The target is a DUF3194 domain-containing protein from the archaeon Candidatus Verstraetearchaeota, possibly one domain of a longer chain.

Target sequence: MSLGQETVRQICEEAEKAARKFIFSKVKKRYIRNLIVEVLAEQSEEQGLQFTVSIELDVHPIFRGEIKKLVDEATNVALKVIDNNMKVLKHEEKASQRT

The binder is a nanobody, a single antibody domain, numbered here sequentially along the chain.

Starting design: QVQLVESGGGLVQAGGSLRLSCAASGRISSDALMGWFRQAQGKEREFVATISLADNILYYTNSVKGRFTISRDDATNTVYLQMNSLKPEDTAIYYCAALEEPDWLIFFSGRGIDYWGQGTQVTVSS

Every structure and every outcome below is computed; nothing has been measured, so statements about binding are predictions.

The starting design uses its second and third binding loops, CDR2 and CDR3. CDR2 lies along a strand of the target: the backbones of the binder's Asn56 and Leu58 both hydrogen-bond to the backbone of the target's Phe51. Nearby, the binder's Asp55 forms a salt bridge with the target's Lys90 but also sits close to Asp83, which has the same charge. Ile57 rests on the target's Ile82 and Asp83, and Tyr59 on Val53 and Thr75. From CDR3, Trp104 covers the target's Leu79, Lys80 and Asp83, Leu105 meets Asp72 and Asn76, and Phe108 meets Asp72 and Thr75. The framework adds Tyr60 against Thr52 and Lys65 against Ser54. This is the first running best.

The first step makes three swaps: Ala54 to Ser and Tyr59 to Gln in CDR2, and Phe108 to Leu in CDR3. The set is disfavored by the calculation. Ser54 keeps the backbone hydrogen bond to the target's Lys90. Gln59 gains a hydrogen bond to the backbone of Val53 but gives up Thr75, while Leu108 has only a marginal contact with Asp72. Trp104 also loses Asp83. The loss of two aromatic rings may matter, though the swaps are not separated. The starting design stays the running best.

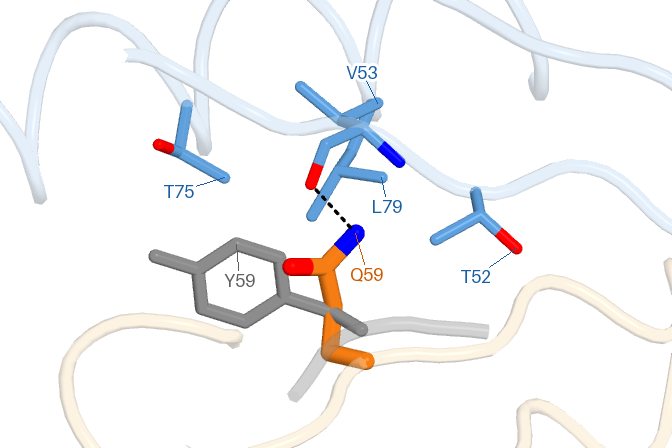
Close-up of the binder's Tyr59 to Gln, old side chain gray and new one orange, with the target's Thr52, Val53, Thr75 and Leu79 in blue. Dashes in these pictures mark polar contacts in a single prediction; the text counts only contacts that most of the models share.

The next step combines Ala54 to Ser with two CDR3 swaps, Leu105 to Gly and Phe108 to Arg. The calculation strongly disfavors it. The model no longer places the binder reliably, so no new contacts can be read. In the running best, Leu105 and Phe108 both lie against the target's Asp72; removing one nonpolar side chain and charging the other probably weakens that patch, but the blame cannot be divided. The running best is unchanged.

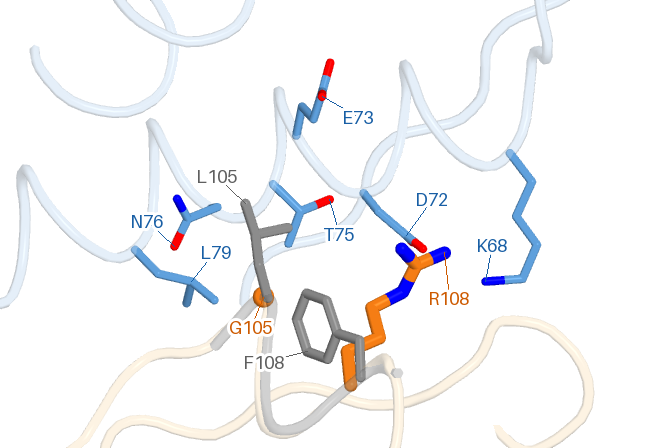
Close-up of Phe108 to Arg and Leu105 to Gly, laid onto the earlier design's pose, with the target's Lys68, Asp72, Glu73, Thr75, Asn76 and Leu79.

Now a single CDR3 swap, Pro102 to Ala. It is neither favored nor disfavored by the calculation, coming out about level. Neither side chain holds a steady contact with the target, which fits the flat result. The swap is not carried forward at this point.

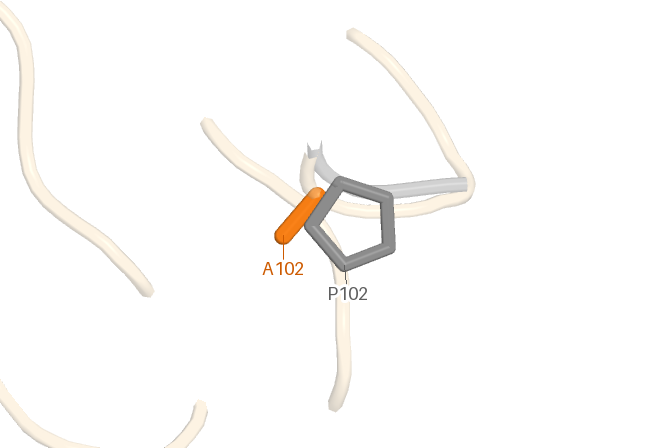
Close-up of Pro102 to Ala, with no target residue close enough to be drawn.

Another single swap follows, Asn56 to Tyr in CDR2, and it is strongly disfavored by the calculation. Asn56 uses its side chain to hydrogen-bond to the backbone of the target's Gln47, rests on Gln50 and pairs backbone to backbone with Phe51. Tyr56 only grazes Gln47, Leu49, Gln50 and Phe51. The larger ring probably does not fit where the compact, polar Asn did. Asn56 stays.

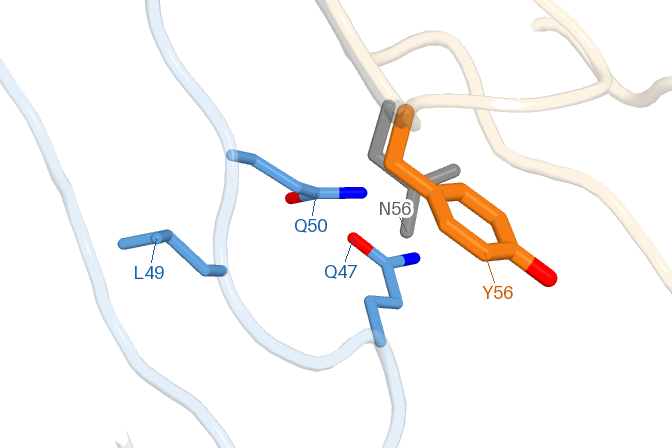
Close-up of Asn56 to Tyr, with the target's Gln47, Leu49 and Gln50.

In CDR3, Trp104 to Glu is tried alone. This too is strongly disfavored by the calculation. Trp104 had spread over the target's Leu79, Lys80 and Asp83; with Glu104 the binder has no dependable placement. A likely reason is that a smaller, negative side chain cannot replace the broad ring and is unwelcome near Asp83. Trp104 remains in the running best.

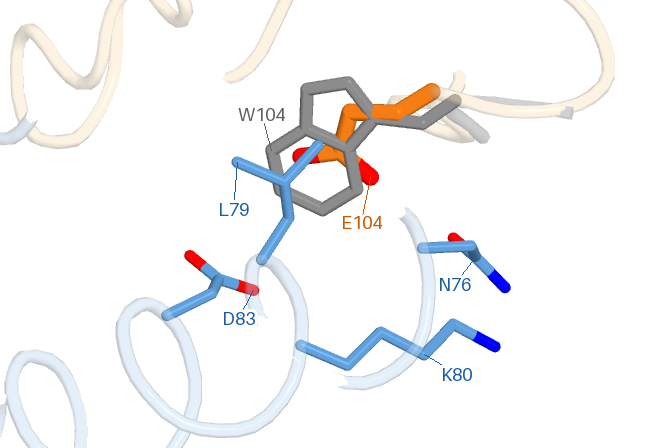
Close-up of Trp104 to Glu, laid onto the earlier design's pose, with the target's Asn76, Leu79, Lys80 and Asp83.

Three swaps come together next: Ile57 to Thr, Tyr59 to Ser and Phe108 to Leu. As a set they are strongly disfavored by the calculation. Ile57 had covered the target's Ile82 and Asp83, Tyr59 had covered Val53 and Thr75, and Phe108 had covered Asp72 and Thr75. All three replacements are smaller, which plausibly leaves the surface poorly covered, and the predicted pose cannot be trusted. No single swap can be blamed, and none is kept.

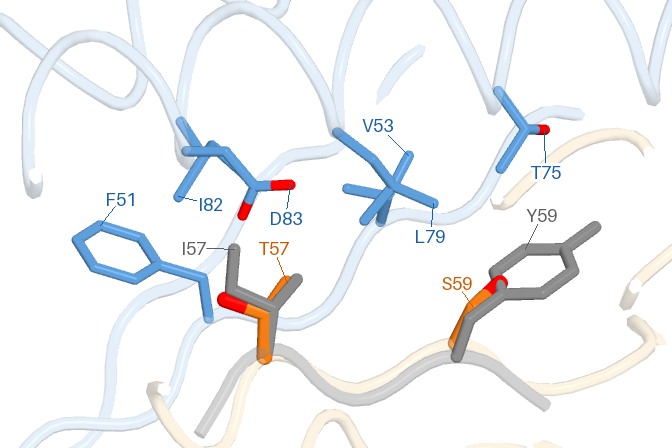
Close-up of Ile57 to Thr and Tyr59 to Ser, with the target's Phe51, Val53, Thr75, Leu79, Ile82 and Asp83.

Ile106 to Leu, alone in CDR3, is disfavored by the calculation. Neither side chain keeps a steady contact with the target, and Ile57 even gains one with Leu79. The contacts therefore do not explain the result. Ile106 stays in the running best.

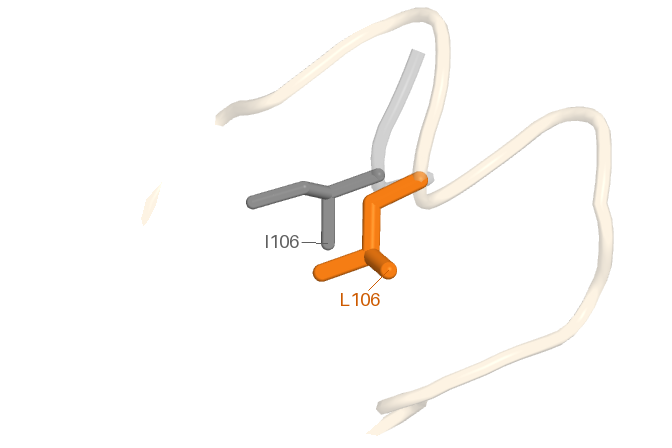
Close-up of Ile106 to Leu, with no target residue close enough to be drawn.

This step swaps Asp55 to Tyr, Leu58 to Met and Trp104 to Phe. The calculation disfavors the combination. Tyr55 gives up the salt bridge with the target's Lys90 but lies across Asp83, Met86, Lys87 and Lys90. Met58 keeps Gln50 and the backbone pairing with Phe51, adding a backbone bond to Val53. Phe104, however, retains only Leu79 of Trp104's three contacts. The smaller ring at 104 may be the cost, but the set does not isolate it. The running best holds.

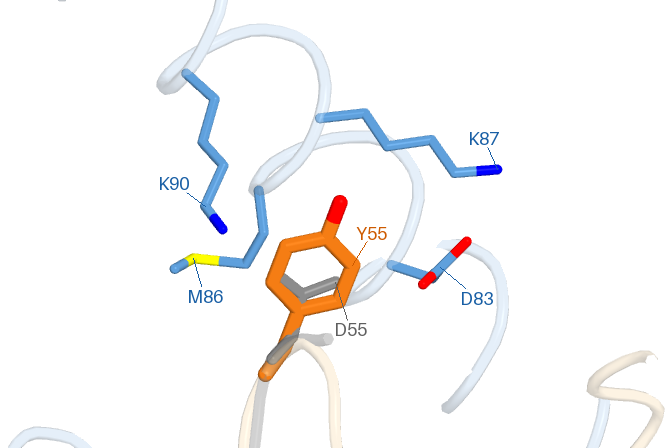
Close-up of Asp55 to Tyr, with the target's Asp83, Met86, Lys87 and Lys90.

Leu105 to Gln is a lone CDR3 swap, strongly disfavored by the calculation. Gln105 still touches the target's Asn76 but loses Asp72. Elsewhere there are gains: Ile57 reaches Phe51, Tyr59 hydrogen-bonds to Thr75, and Trp104 hydrogen-bonds to Asp83. These evidently do not compensate in the prediction, perhaps because a polar side chain suits this position less well than a nonpolar one. Leu105 stays.

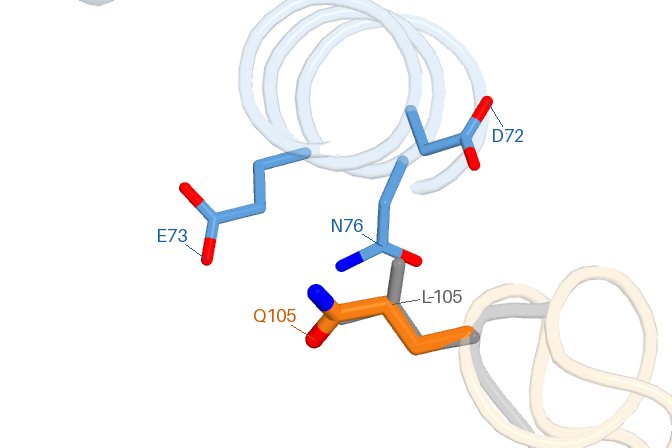
Close-up of Leu105 to Gln, with the target's Asp72, Glu73 and Asn76.

The following step joins Asp55 to Thr, Leu105 to Glu and Phe108 to Tyr, and the calculation strongly disfavors the trio. Thr55 hydrogen-bonds to the target's Asp83 and still meets Met86, but the salt bridge with Lys90 is gone. Glu105 has only a slight contact with Asn76, and Tyr108 has no steady one. Tyr59 trades Val53 for Leu79. A negative Glu near the target's Asp72 is a plausible problem, though its share is unknown. The running best does not move.

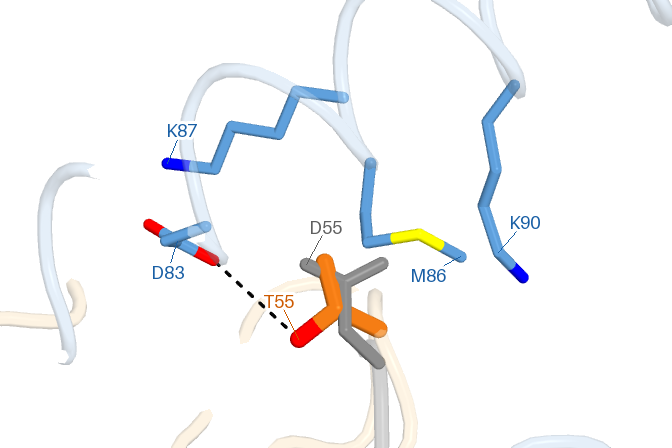
Close-up of Asp55 to Thr, with the target's Asp83, Met86, Lys87 and Lys90.

Asn56 to Met, Leu58 to Asn and Trp104 to Gln are swapped together. The outcome is again strongly disfavored by the calculation, with no trustworthy placement of the binder. Before the swaps, Asn56 and Leu58 both meet Gln50 and pair with Phe51, while Trp104 covers the target's helix. The set exchanges polar for nonpolar at 56 and the reverse at 58 and 104, probably a poor match to this surface. Which swap hurts most is not shown, and all three are dropped.

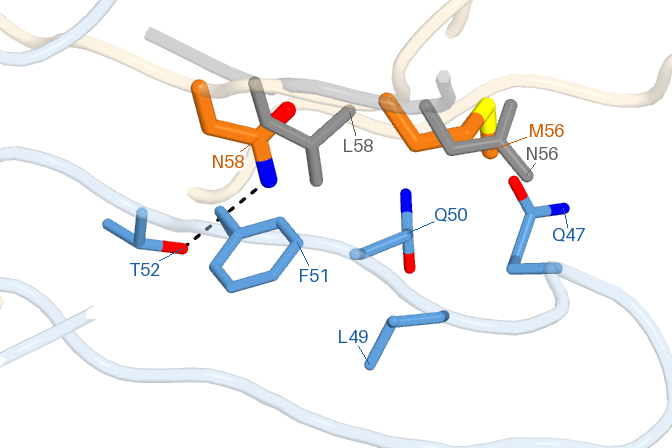
Close-up of Leu58 to Asn and Asn56 to Met, with the target's Gln47, Leu49, Gln50, Phe51 and Thr52.

Next come Asp55 to Leu, Tyr59 to Ser and Phe108 to His, a set disfavored by the calculation. Leu55 covers the target's Asp83, Met86, Lys87 and Lys90, losing the salt bridge. Ser59 touches Leu79 instead of Val53 and Thr75, and His108 makes only faint contact with Asp72, Thr75 and Leu79. Trp104 loses Asp83; Leu105 loses Asp72 while its backbone gains a hydrogen bond to Asn76. The small Ser and polar His may outweigh what Leu55 offers, but this remains untested. The running best is still the starting design.

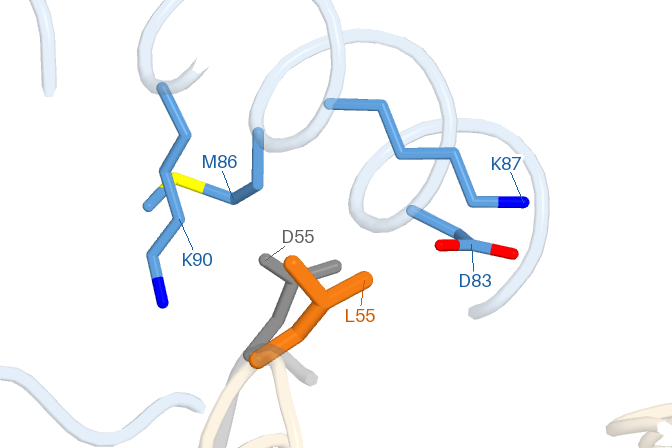
Close-up of Asp55 to Leu, with the target's Asp83, Met86, Lys87 and Lys90.

Ser52 to Arg and Asp55 to Tyr in CDR2 are now combined with Pro102 to Ala in CDR3. This set is favored by the calculation and becomes the running best, all three swaps included. Ser52 had no steady contact; Arg52 forms a salt bridge with the target's Asp83. Tyr55 replaces a negative side chain near Asp83 and lies over Asp83, Met86, Lys87 and Lys90. Two contacts go: Ala54's backbone bond to Lys90 and Trp104's contact with Asp83. The better charge match at Asp83 is a likely help, but 52 and 55 are not separated. Ala102 still touches nothing steadily.

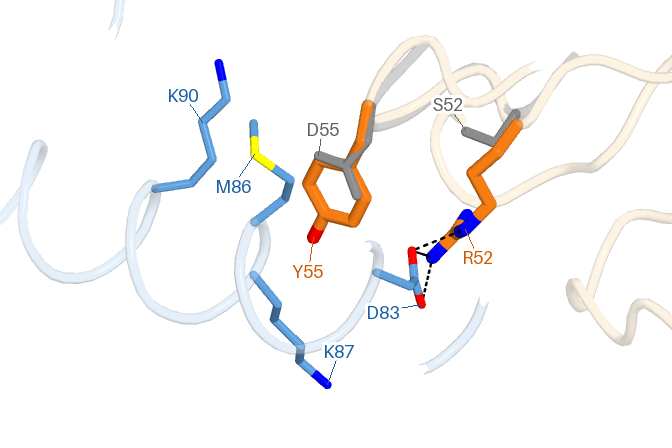
Close-up of Asp55 to Tyr and Ser52 to Arg, with the target's Asp83, Met86, Lys87 and Lys90.

On this new background, Tyr59 to Lys is swapped alone. The calculation favors it, and Lys59 joins the running best. Tyr59 had rested on the target's Val53 and Thr75; Lys59 keeps Thr75 and hydrogen-bonds to the backbone of Val53. Leu58 also gains Thr52, and Phe108 gains Leu79. A long side chain with a polar end can plausibly serve both neighbors at once.

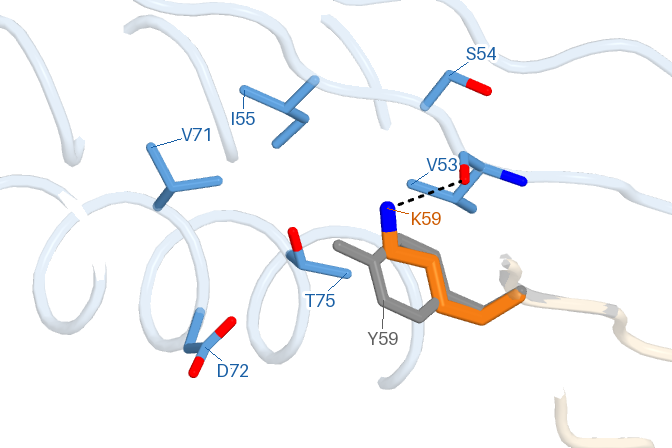
Close-up of Tyr59 to Lys, with the target's Val53, Ser54, Ile55, Val71, Asp72 and Thr75.

Tyr55 to Gly tests the newer CDR2 residue by itself, and is strongly disfavored by the calculation. Tyr55's broad cover over the target's Asp83, Met86, Lys87 and Lys90 shrinks to slight touches on Leu49, Phe51, Met86 and Lys90. Gly has no side chain to fill the space, the probable reason for the loss. Tyr55 stays.

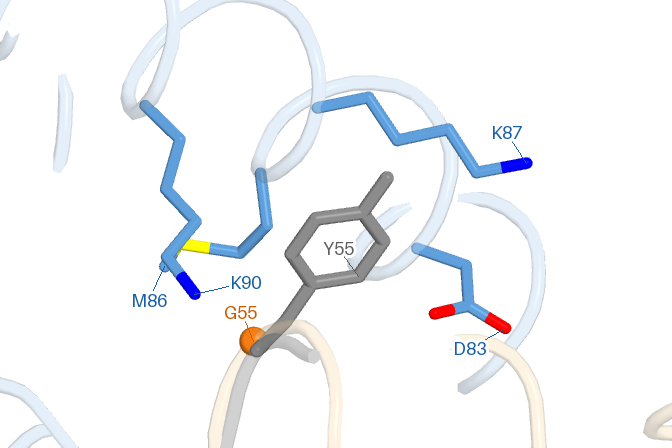
Close-up of Tyr55 to Gly, with the target's Asp83, Met86, Lys87 and Lys90.

This step groups Ala54 to Lys, Lys59 back to Tyr, and Arg111 to Glu in CDR3. Together they are disfavored by the calculation. Tyr59 returns to Val53 and Thr75 without the side-chain hydrogen bond, and the contacts of Leu58 with Thr52 and Phe108 with Leu79 vanish. Lys54 and Glu111 make no steady contact. Losing Lys59's polar end fits the result, but the other two swaps may contribute. The running best keeps Ala54, Lys59 and Arg111.

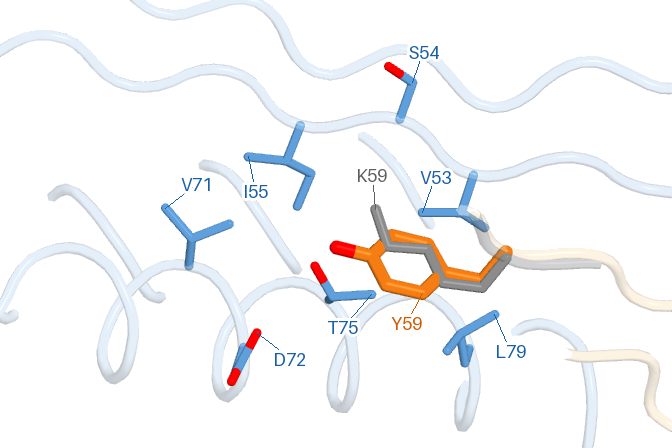
Close-up of Lys59 to Tyr, with the target's Val53, Ser54, Ile55, Val71, Asp72, Thr75 and Leu79.

Ile57 to Leu is a single, modest CDR2 swap. It is favored by the calculation and enters the running best. Ile57 had met the target's Ile82 and Asp83; Leu57 keeps both and adds Phe51 and Leu79. Asn56 gains a side-chain hydrogen bond to the backbone of Leu49, and Trp104 regains Asp83, though Phe108 loses Leu79. The different branching of Leu probably lets it reach more of the nonpolar surface.

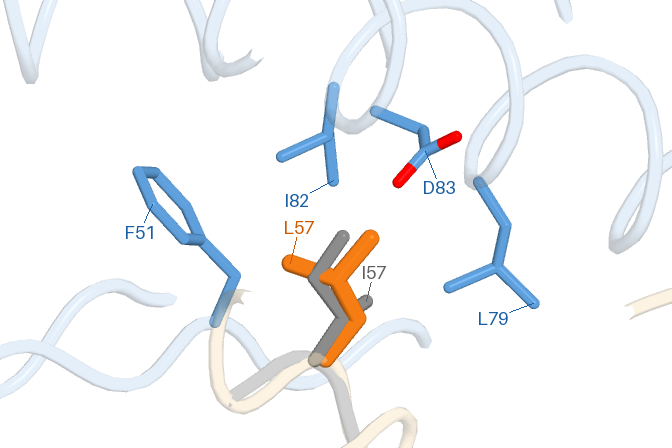
Close-up of Ile57 to Leu, with the target's Phe51, Leu79, Ile82 and Asp83.

Phe108 to Tyr, alone in CDR3, is strongly disfavored by the calculation. Tyr108 keeps the target's Asp72 but loses Thr75. Trp104 trades Lys80 for Asn76, and the side-chain hydrogen bonds from Asn56 to the backbone of Leu49 and from Asn62 to the backbone of Ile55 disappear. The added polar hydroxyl may be poorly accommodated. Phe108 remains.

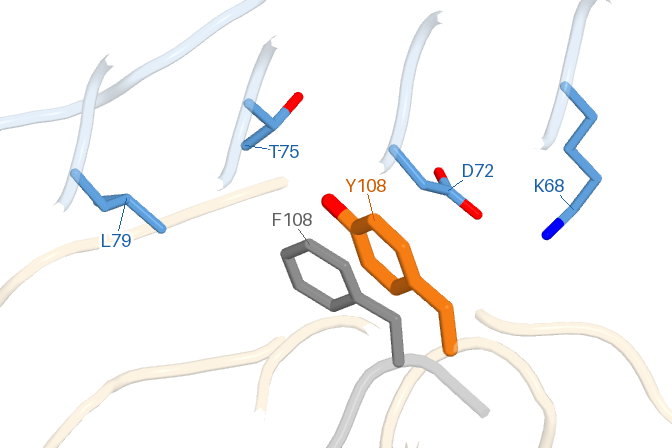
Close-up of Phe108 to Tyr, with the target's Lys68, Asp72, Thr75 and Leu79.

The overall best is therefore the design reached with Leu57. It carries Arg52, Tyr55, Leu57, Lys59 and Ala102, and the calculation strongly favors it over the start. Its pose is predicted with confidence. Besides the contacts already described, Lys65 forms a salt bridge with the target's Glu38, and the backbone of Arg72 hydrogen-bonds to Gln47. In this final model Lys59 rests on Thr75, but its bond to Val53 is no longer seen.

Final design: QVQLVESGGGLVQAGGSLRLSCAASGRISSDALMGWFRQAQGKEREFVATIRLAYNLLKYTNSVKGRFTISRDDATNTVYLQMNSLKPEDTAIYYCAALEEADWLIFFSGRGIDYWGQGTQVTVSS

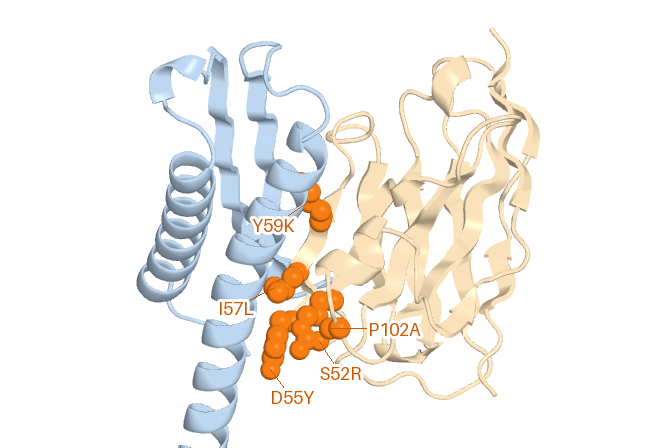
The whole final complex, target pale blue and binder pale orange, with the side chains that differ from the start as orange spheres.

What the predictions favor is a CDR2 that pairs with the target's strand around Phe51 while its side chains, with those of CDR3, cover the neighboring helices. Position 56 wants Asn, small and polar, bonding to the strand's backbone; Tyr there is strongly disfavored. Position 57 wants a nonpolar side chain, Leu over Ile, for Phe51, Leu79 and Ile82. Leu58 is best left alone, although its replacements were only tried in groups. At 59, Lys is favored over Tyr on the later background; Gln and Ser appear only in losing sets.

Near the target's Asp83, Arg52 offers a matching charge, and Tyr55 gives broad cover. Tyr55 clearly beats Gly, but its advantage over Asp, Thr or Leu is not isolated, and Arg52 was never tested alone.

In CDR3, position 104 wants the wide ring of Trp and not Glu; Phe and Gln also lose, in company with other swaps. Position 105 wants nonpolar Leu, with Gln strongly disfavored and Gly and Glu in losing sets. Position 108 wants Phe: even Tyr is strongly disfavored, and Leu, His and Arg fare poorly in combinations. Ile106 is worth keeping although the contacts do not say why, while position 102 tolerates Pro or Ala. The main things to avoid are polar or negative side chains at 104 and 105, a bulky ring at 56, and an empty space at 55.